The target is a bacterial cyclase.

Target sequence: MPTFDFEFIVNAPLCVVQDFHRDTRALKLLTPPPTVVQLHKIEPLAEGSVSEFTLWVGPLPLKWRAVHHNVGPAGFTDVQESGPAKKWEHTHTFEIVNPESTRILEHIEFEHRRDFWGIVTRILFARPNLFAMFTYRKLVTRLRCTRKTISIHSQQR

Starting minibinder sequence: GEEISVELEEYDNPLALTITIEKGDKVIEISLVENPESKNPNDGYIQITVYDKKDPKNYKYYVMPKSKDNGKDLIEFVLSLL

Structure prediction before any mutation:
């Protein structure tokens, strides 16, 4: 079964990383051009919550319905309920490194369909394309979680 | 007694304002999360993560609604953790 793994550190606490991934705009921000995201239904992130969207790769619509599982402070899993793959399970894991930084681990388990869509997904989800996509996601996540320090006196008792 | 460090932080694309309190190895992270669909700055929720720097994988996580009436409860809860 094909798998893909990607990991990086963000200079932000766990709660900031969690909040970014709960933002309904995150899917649009994290999808590299020229792919265009059309949102149809984005439920607040919770166990069993649904995201429905279309990824436009030029004129080709990839209609997608995802259901979220294992939702908690340490991450969540996006499971394709319907879409172009035979199987797609994308697990996001968040680990505290220190008070100012968080590690993000991305793990994907997927299978290609045996029809036309299997050709499409073999091209789109080839390791170089997944690596490029997650490198883009890393850069955007780091930029969107950039600290603006508001210093209020360190207090001692 | 131990020194306590408190920092208030804002992030470029935050739905949230973050307060970090450190006392020795204990860390309390508080996130005041906005409701993006509301003009009321008091709508939203509060996240609290508590951990030891030496064992951050064994953290505790709490969520409470953000409202005008629970600021005292938040302060009392945070003080109880210190």
């Amino acid at each position: 079964m094909p798998t893909f793994d990607f990991e990086f550190i963000v200079n932000a606490p766990l709660c900031v990383v969690q909040d970014f991934h709960r933002d309904t705009r995150a899917l649009k921000l994290l999808t590299p051009p020229p792919t265009v995201v059309q949102l149809h239904k984005i439920e607040p992130l919770a166990e069993g919550s649904v995201s429905e969207f279309t990824l436009w790769v030029g004129p080709l619509p990839l209609k997608w319905r995802a259901v979220h599982h294992n939702v908690g402070p340490a991450g969540f899993t996006d499971v394709q309920e319907s879409g172009p793959a035979k199987k797609w399970e994308h697990t996001h894991t968040f680990e505290i490194v220190n008070p100012e930084s968080t590690r993000i681990l991305e793990h994907i388990e997927f299978e290609h369909r045996r029809d036309f869509w299997g050709i499409v997904t073999r091209i789109l989800f080839a390791r170089p394309n997944l690596f490029a996509m997650f490198t883009y996601r890393k850069l955007v996540t780091r930029l969107r979680c950039t600290r603006k320090t508001i210093s209020i006196h360190s207090q001692q008792r | 007694g131990e020194e306590i460090s408190v920092e208030l932080e804002e992030y470029d694309n935050p739905l949230a304002l973050t307060i970090t309190i450190e006392k020795g190895d204990k860390v309390i992270e508080i996130s005041l999360v906005e409701n993006p669909e509301s003009k009321n700055p008091n709508d939203g929720y509060i996240q609290i993560t508590v951990y030891d720097k030496k064992d951050p994988k064994n953290y505790k996580y709490y969520v409470m609604p953000k409202s005008k009436d629970n600021g005292k409860d938040l302060i009392e809860f945070v003080l109880s953790l210190l």

All structures and effects on binding described here are computed predictions, plausible but not measured.

## Variant 1

Problem: What does Asp12Glu/Glu29Gln, in a loop and strand 3, do to the starting binder?

Solution: It is predicted to be beneficial and becomes the running best. Glu29 only grazed the target, whereas Gln29 rests on target Pro99 and hydrogen-bonds to its backbone, as an amide readily can. Glu12 stays against target Lys148 but loses the salt bridge, along with a backbone bond to target Thr146. Binder Tyr45 gains a hydrogen bond to target Asp19. Neither replacement can be credited alone.

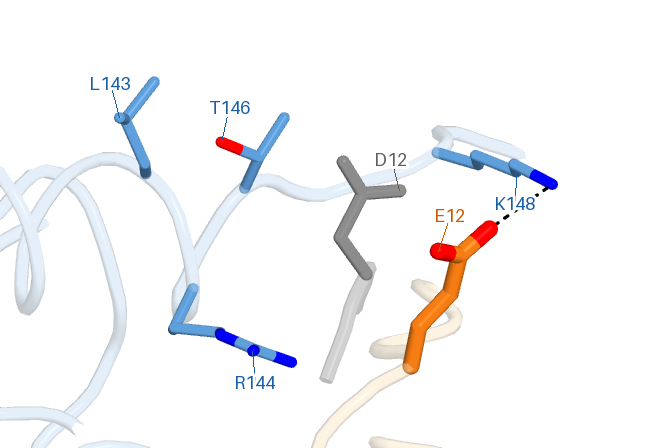
Asp12Glu near target Thr146 and Lys148, with the old side chain gray, the new one orange and target residues blue. Only one of the repeated predictions is pictured each time, with dashes for its possible hydrogen bonds; the discussion ignores those that don't recur across predictions.

## Variant 2

Problem: How does Glu7Asn/Tyr61Ser, in strands 1 and 5, compare with the running best?

Solution: The predicted effect is negative. Asn7 removes a like charge near target Glu100 and hydrogen-bonds to target Ser151. Ser61 still touches target Pro73 but lacks tyrosine's hydrogen bond to target Arg22. Losing the large ring may outweigh the relief of charge repulsion.

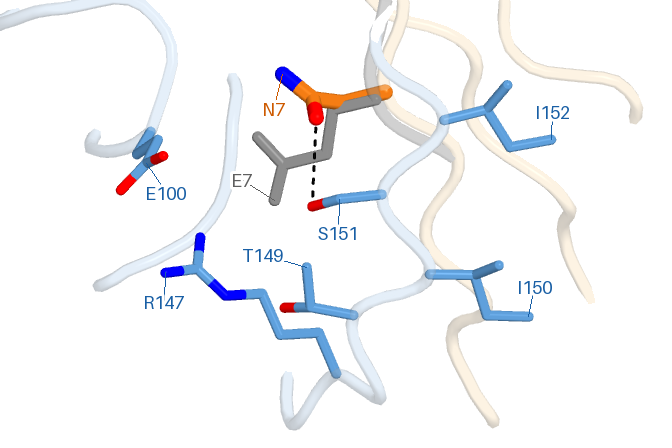
Glu7Asn beside target Glu100 and Ser151.

## Variant 3

Problem: What follows from Leu8Phe/Glu10Arg, both in strand 1?

Solution: The pair is predicted to be neutral and is not kept. Phe8 only brushes target Ile152, where leucine was seated. Position 10 keeps its backbone hydrogen bond to target Lys148, which may explain why reversing its charge is tolerated.

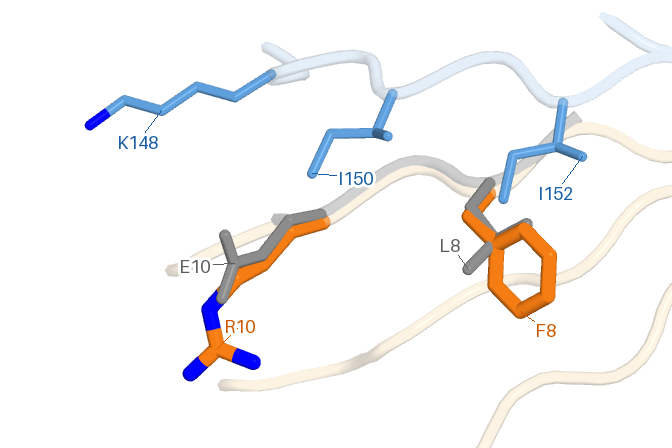
Leu8Phe/Glu10Arg with target Lys148, Ile150 and Ile152.

## Variant 4

Problem: How does the binder respond to Gln29Phe/Gln47Lys, in strands 3 and 4?

Solution: This variant is computed to be strongly unfavorable. Gln29 hydrogen-bonded to the backbone of target Pro99, and Gln47 to target Gln18 and Arg22. The new complex cannot be placed reliably, so its contacts are unknown. Phenylalanine cannot supply the amide's bond, and lysine might repel target Arg22.

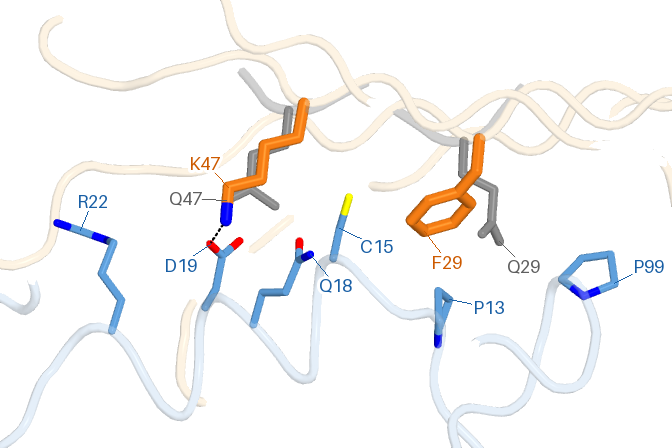
Gln29Phe/Gln47Lys with target Gln18, Arg22 and Pro99.

## Variant 5

Problem: Does Glu2Thr, near the binder's amino terminus, make a difference?

Solution: It is predicted to be neutral, so Glu2 stays. Both side chains merely skim the target's far end around Gln156, leaving little interaction to change.

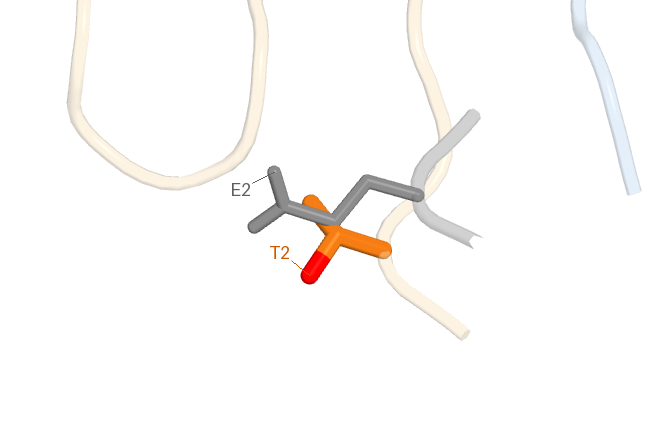
Glu2Thr, with no target residue near enough to draw.

## Variant 6

Problem: What happens when Glu37Arg reverses a charge in a binder loop?

Solution: The computed effect is negligible, and the running best stands. Glu37 hardly reached target Thr24, while Arg37 brings a like charge near target Arg25. Binder Leu8 loses its packing, and binder Tyr45 and Tyr61 lose hydrogen bonds to target Asp19 and Arg22, respectively. The contacts do not explain why this is tolerated.

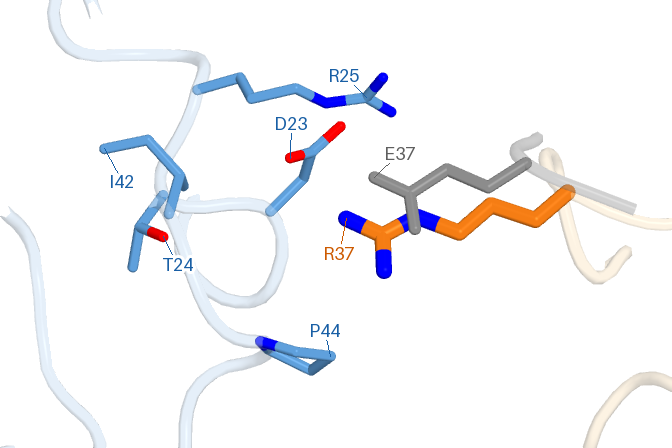
Glu37Arg near target Thr24 and Arg25.

## Variant 7

Problem: What is the effect of Asn13Arg/Ser31Lys, in a loop and strand 3?

Solution: It is predicted to be severely deleterious. Asn13 lay against target Arg144, and Ser31 sat on target Cys15 while hydrogen-bonding to target Asp19. No dependable arrangement emerges for the variant. Arg13 could be repelled by nearby target arginines, or Lys31 could be too long for serine's space.

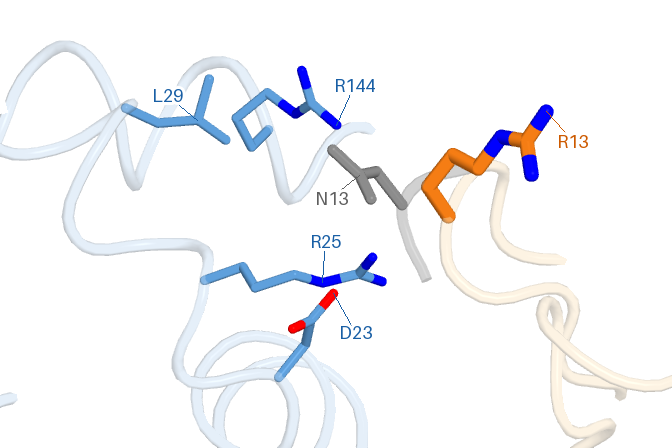
Asn13Arg among target Asp23, Arg25, Leu29 and Arg144.

## Variant 8

Problem: How does Glu3Ile/Val33Tyr, near the amino terminus and in strand 3, fare?

Solution: It is computed to be unfavorable. Ile3 gains packing on target Gln155. Tyr33 keeps valine's contact with target Asp19 and adds hydrogen bonds to the backbone of target Cys15 and Val16, while binder Tyr61 loses its bond to target Arg22. The added contacts do not explain the decline, though a bulky ring might disturb the fit against this helix.

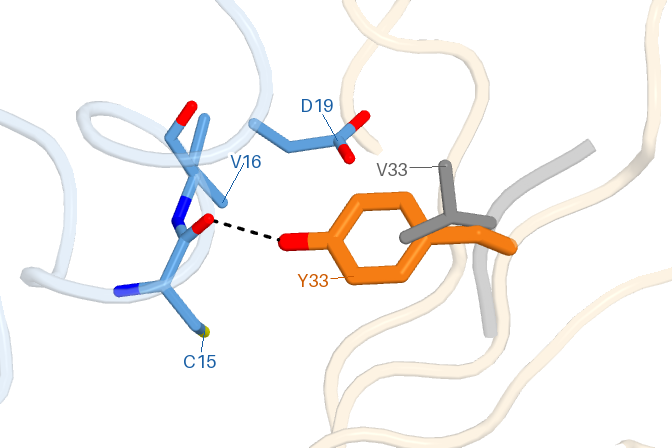
Val33Tyr beside target Cys15, Val16 and Asp19.

## Variant 9

Problem: What does removing a charge near the amino terminus with Glu2Gln do?

Solution: The predicted effect is neutral, and the replacement is left out. Like glutamate, glutamine scarcely meets target Gln156, suggesting that this charge matters little.

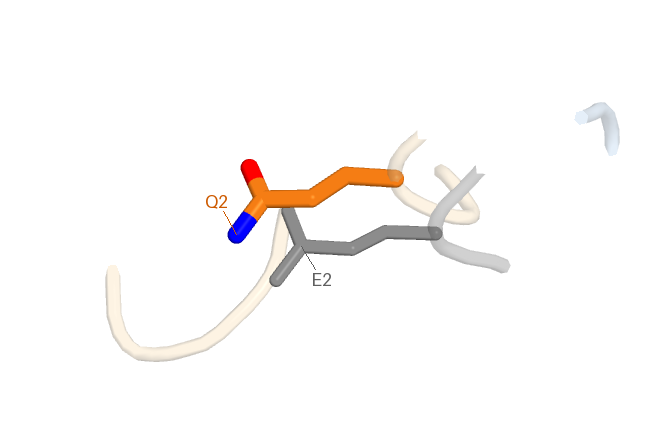
Glu2Gln, with no target residue in drawing range.

## Variant 10

Problem: How does strand 1 take the aromatic pair Val6Phe/Glu7Phe?

Solution: The variant is predicted to be neutral and is not carried forward. Phe6, like valine, only grazes target Ile152 and His153. Phe7 removes the like charge near target Glu100 but finds little to rest on. Binder Leu8 loses its packing on target Ile152, and binder Gln47 its bond to target Gln18.

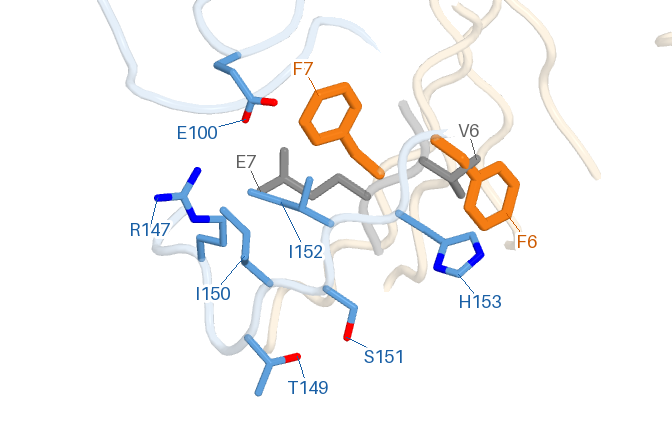
Val6Phe/Glu7Phe with target Glu100, Ser151, Ile152 and His153.

## Variant 11

Problem: What comes of Glu12Asp/Asn13Phe, in the loop after strand 1?

Solution: The predicted effect is positive, giving a new running best. The restored Asp12 still lies against target Lys148. Where Asn13 met only target Arg144, Phe13 also reaches target Phe20, Asp23, Arg25 and Leu29. Burying a ring among hydrophobic groups and arginine stems is a plausible reason, although the two replacements are not separated.

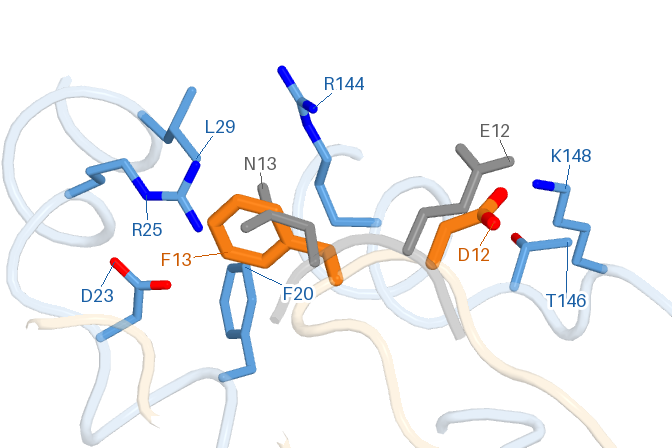
Glu12Asp/Asn13Phe with target Phe20, Leu29, Arg144 and Lys148.

## Variant 12

Problem: What does Pro56Ile/Tyr59Phe do in the loop between strands 4 and 5?

Solution: It is predicted to be deleterious. Ile56 keeps proline's contact with target Ile96, and Phe59 still lies on target Leu14, Pro73 and Ile96. Without a hydroxyl, however, it cannot hydrogen-bond to the backbone of target Ala74. That loss, or a looser loop without proline, could be responsible.

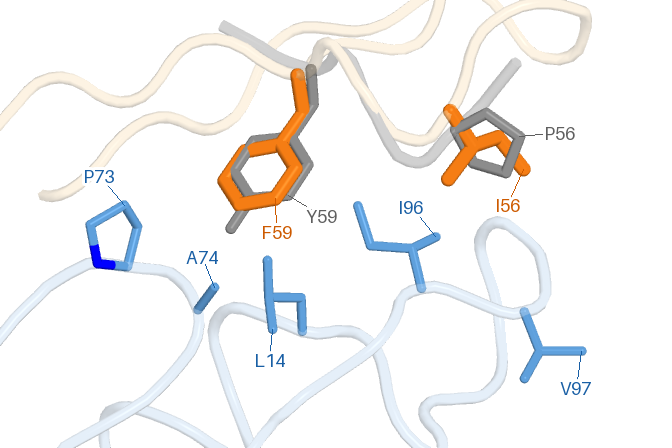
Pro56Ile/Tyr59Phe with target Leu14, Pro73, Ala74 and Ile96.

## Variant 13

Problem: Where does Glu10Lys/Asp12Pro, in strand 1 and the following loop, leave the design?

Solution: It is computed to be about level with the running best, which stays. Lys10 preserves the backbone bond to target Lys148. Pro12 gives up aspartate's packing on that lysine and only skims target Arg144 and Thr146, apparently at little cost.

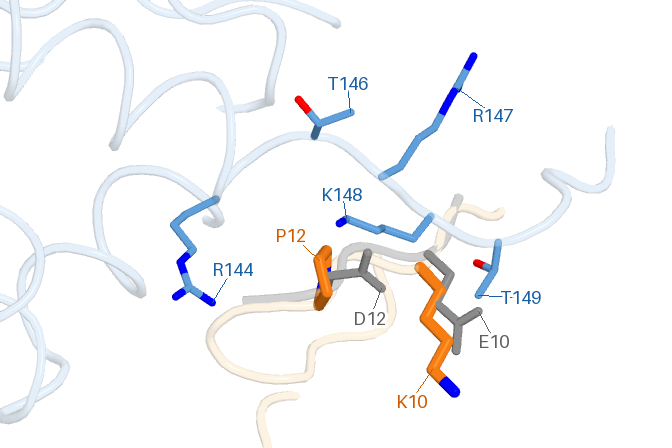
Glu10Lys/Asp12Pro near target Arg144, Thr146 and Lys148.

## Variant 14

Problem: How does Ser31Val/Glu37Gly, in strand 3 and the next loop, perform?

Solution: The predicted effect is strongly negative. Val31 touches target Cys15 as serine did, and Gly37 loses a marginal contact with target Thr24. Binder Gln47 trades a hydrogen bond to target Arg22 for one to target Gln18. These shifts hardly explain so large a drop. Valine may crowd the helix and cannot form serine's occasional bond to target Asp19, while glycine may loosen the loop.

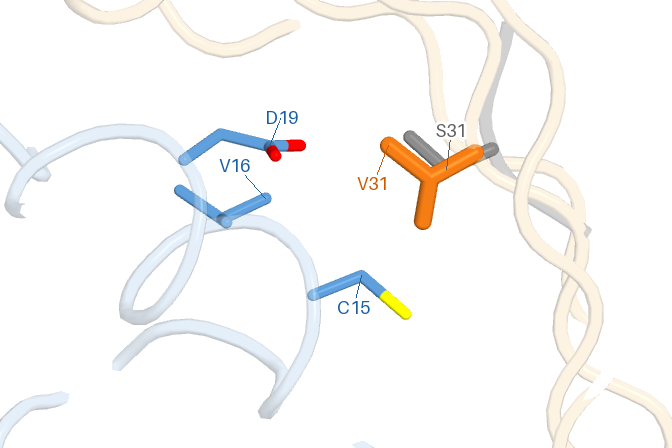
Ser31Val beside target Cys15, Val16 and Asp19.

## Variant 15

Problem: What happens when Tyr59Trp enlarges the ring in the loop before strand 5?

Solution: The replacement is computed to be unfavorable. Trp59 covers target Leu14, Pro73, Ala74 and Ile96, but tyrosine's hydrogen bond to the Ala74 backbone is gone. Phe59 lacked it too, suggesting that this site prefers a ring with a suitably placed hydroxyl.

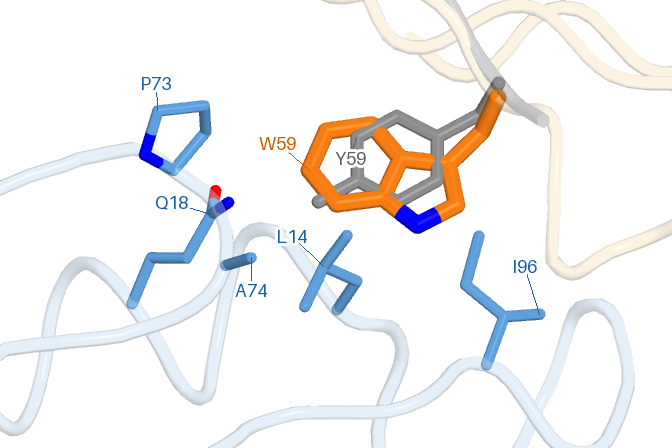
Tyr59Trp among target Leu14, Pro73, Ala74 and Ile96.

## Variant 16

Problem: What is the result of Leu8Ser/Tyr45Asn, in strands 1 and 4?

Solution: The pair is predicted to be deleterious. Position 8 loses a backbone bond to target Ser151. Tyr45 rested on and hydrogen-bonded to target Asp19, whereas the shorter Asn45 makes no lasting contact. Binder Gln47 also loses its bond to target Arg22. Poorer strand pairing and reduced reach are both possible causes.

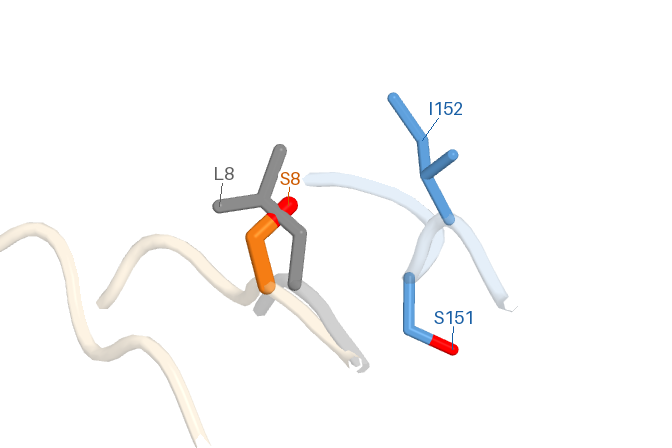
Leu8Ser next to target Ser151 and Ile152.

## Variant 17

Problem: How does Thr18Val/Gln47Ser, in strands 2 and 4, affect the binder?

Solution: It is computed to be favorable, and both replacements join the running best. Val18 settles on target Cys15, which threonine only brushed, and binder Tyr61 gains packing on target Gln18. Ser47 gives up glutamine's hydrogen bonds to target Asp19 and Arg22, so these appear dispensable. A nonpolar partner for cysteine, more room beside the helix, or both may account for the gain.

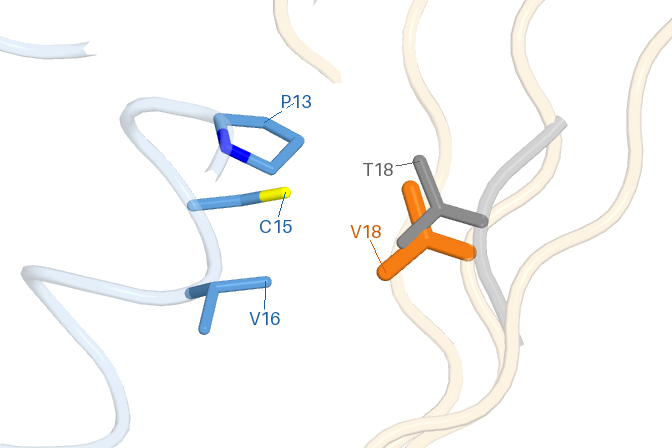
Thr18Val with target Pro13, Cys15 and Val16.

## Variant 18

Problem: What do the loop replacements Glu2Tyr/Pro36Val bring?

Solution: Their predicted effect is negative. Tyr2 makes only glancing contact with target Gln156 and Arg157. Val36 loses proline's packing on target Arg25, and binder Ser31 loses its bond to target Asp19. Since other replacements at position 2 are neutral, losing proline is the likelier, though unproven, cause.

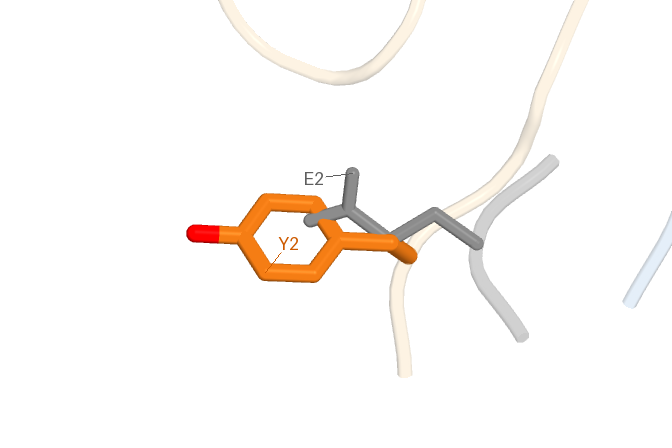
Glu2Tyr, with no target residue close enough to show.

## Variant 19

Problem: What does Leu15Pro do in the loop before strand 2?

Solution: It is predicted to be beneficial and is kept. Leu15 had no stable target contact, and Pro15 scarcely reaches target Arg25. Farther away, binder Ile4 and Val6 gain backbone bonds to target Gln156 and Ser154, respectively. Proline may act indirectly, stiffening the loop and helping strand 1 align.

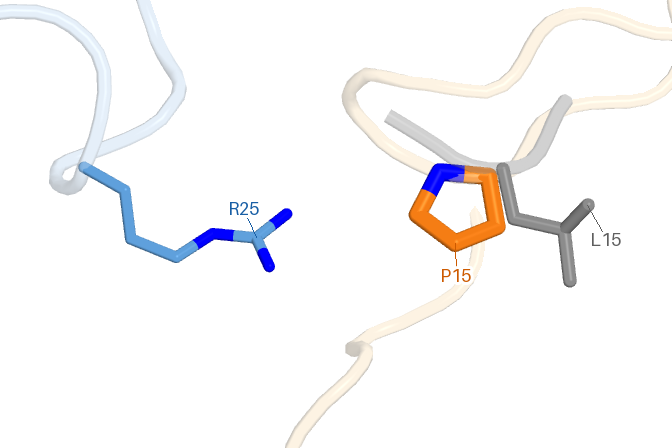
Leu15Pro near target Arg25.

## The overall best

Variant 19 is the overall best, computed to be far more favorable than the start. It carries Asn13Phe/Leu15Pro/Thr18Val/Glu29Gln/Gln47Ser.

Final sequence: GEEISVELEEYDFPPALVITIEKGDKVIQISLVENPESKNPNDGYISITVYDKKDPKNYKYYVMPKSKDNGKDLIEFVLSLL

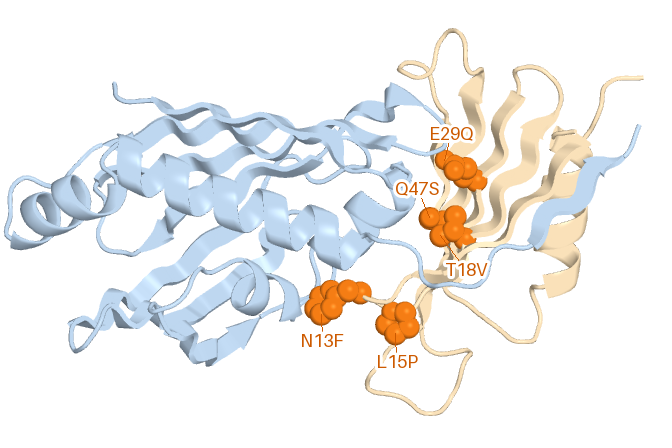
The final complex, with the target pale blue, the binder pale orange and side chains that differ from the start as orange spheres.

## What this target wants

The predictions favor a binder whose first strand pairs with the target's carboxy-terminal stretch, through the backbone of binder positions 4, 6 and 10. Several side chains along this strand can vary, and extra aromatic rings bring no evident gain. Binder Glu9 and Tyr11 both engage target Arg147, though no variant tests them.

In the loops, the favored designs have aromatic Phe13 against target Phe20 and Leu29, rigid prolines at 15, 36 and 56, and Tyr59 on target Leu14, Pro73 and Ile96. Tyrosine is preferred there to tryptophan, although its hydrogen bond is not seen in the final model.

Facing the target helix that bears Cys15, Asp19 and Arg22, the predictions favor compact binder residues, namely nonpolar Val18 and Val33 and polar Ser31 and Ser47, with Tyr45 and Tyr61 reaching in to hydrogen-bond. Nearby, binder Gln29 offers an amide to the backbone of target Pro99.

The predictions disfavor variants with long positive side chains at binder positions 13, 31 or 47, added bulk at 29, 31 or 33, or short substitutes for Tyr45 and Tyr61. Most of these preferences come from paired replacements, so each position's share remains an inference.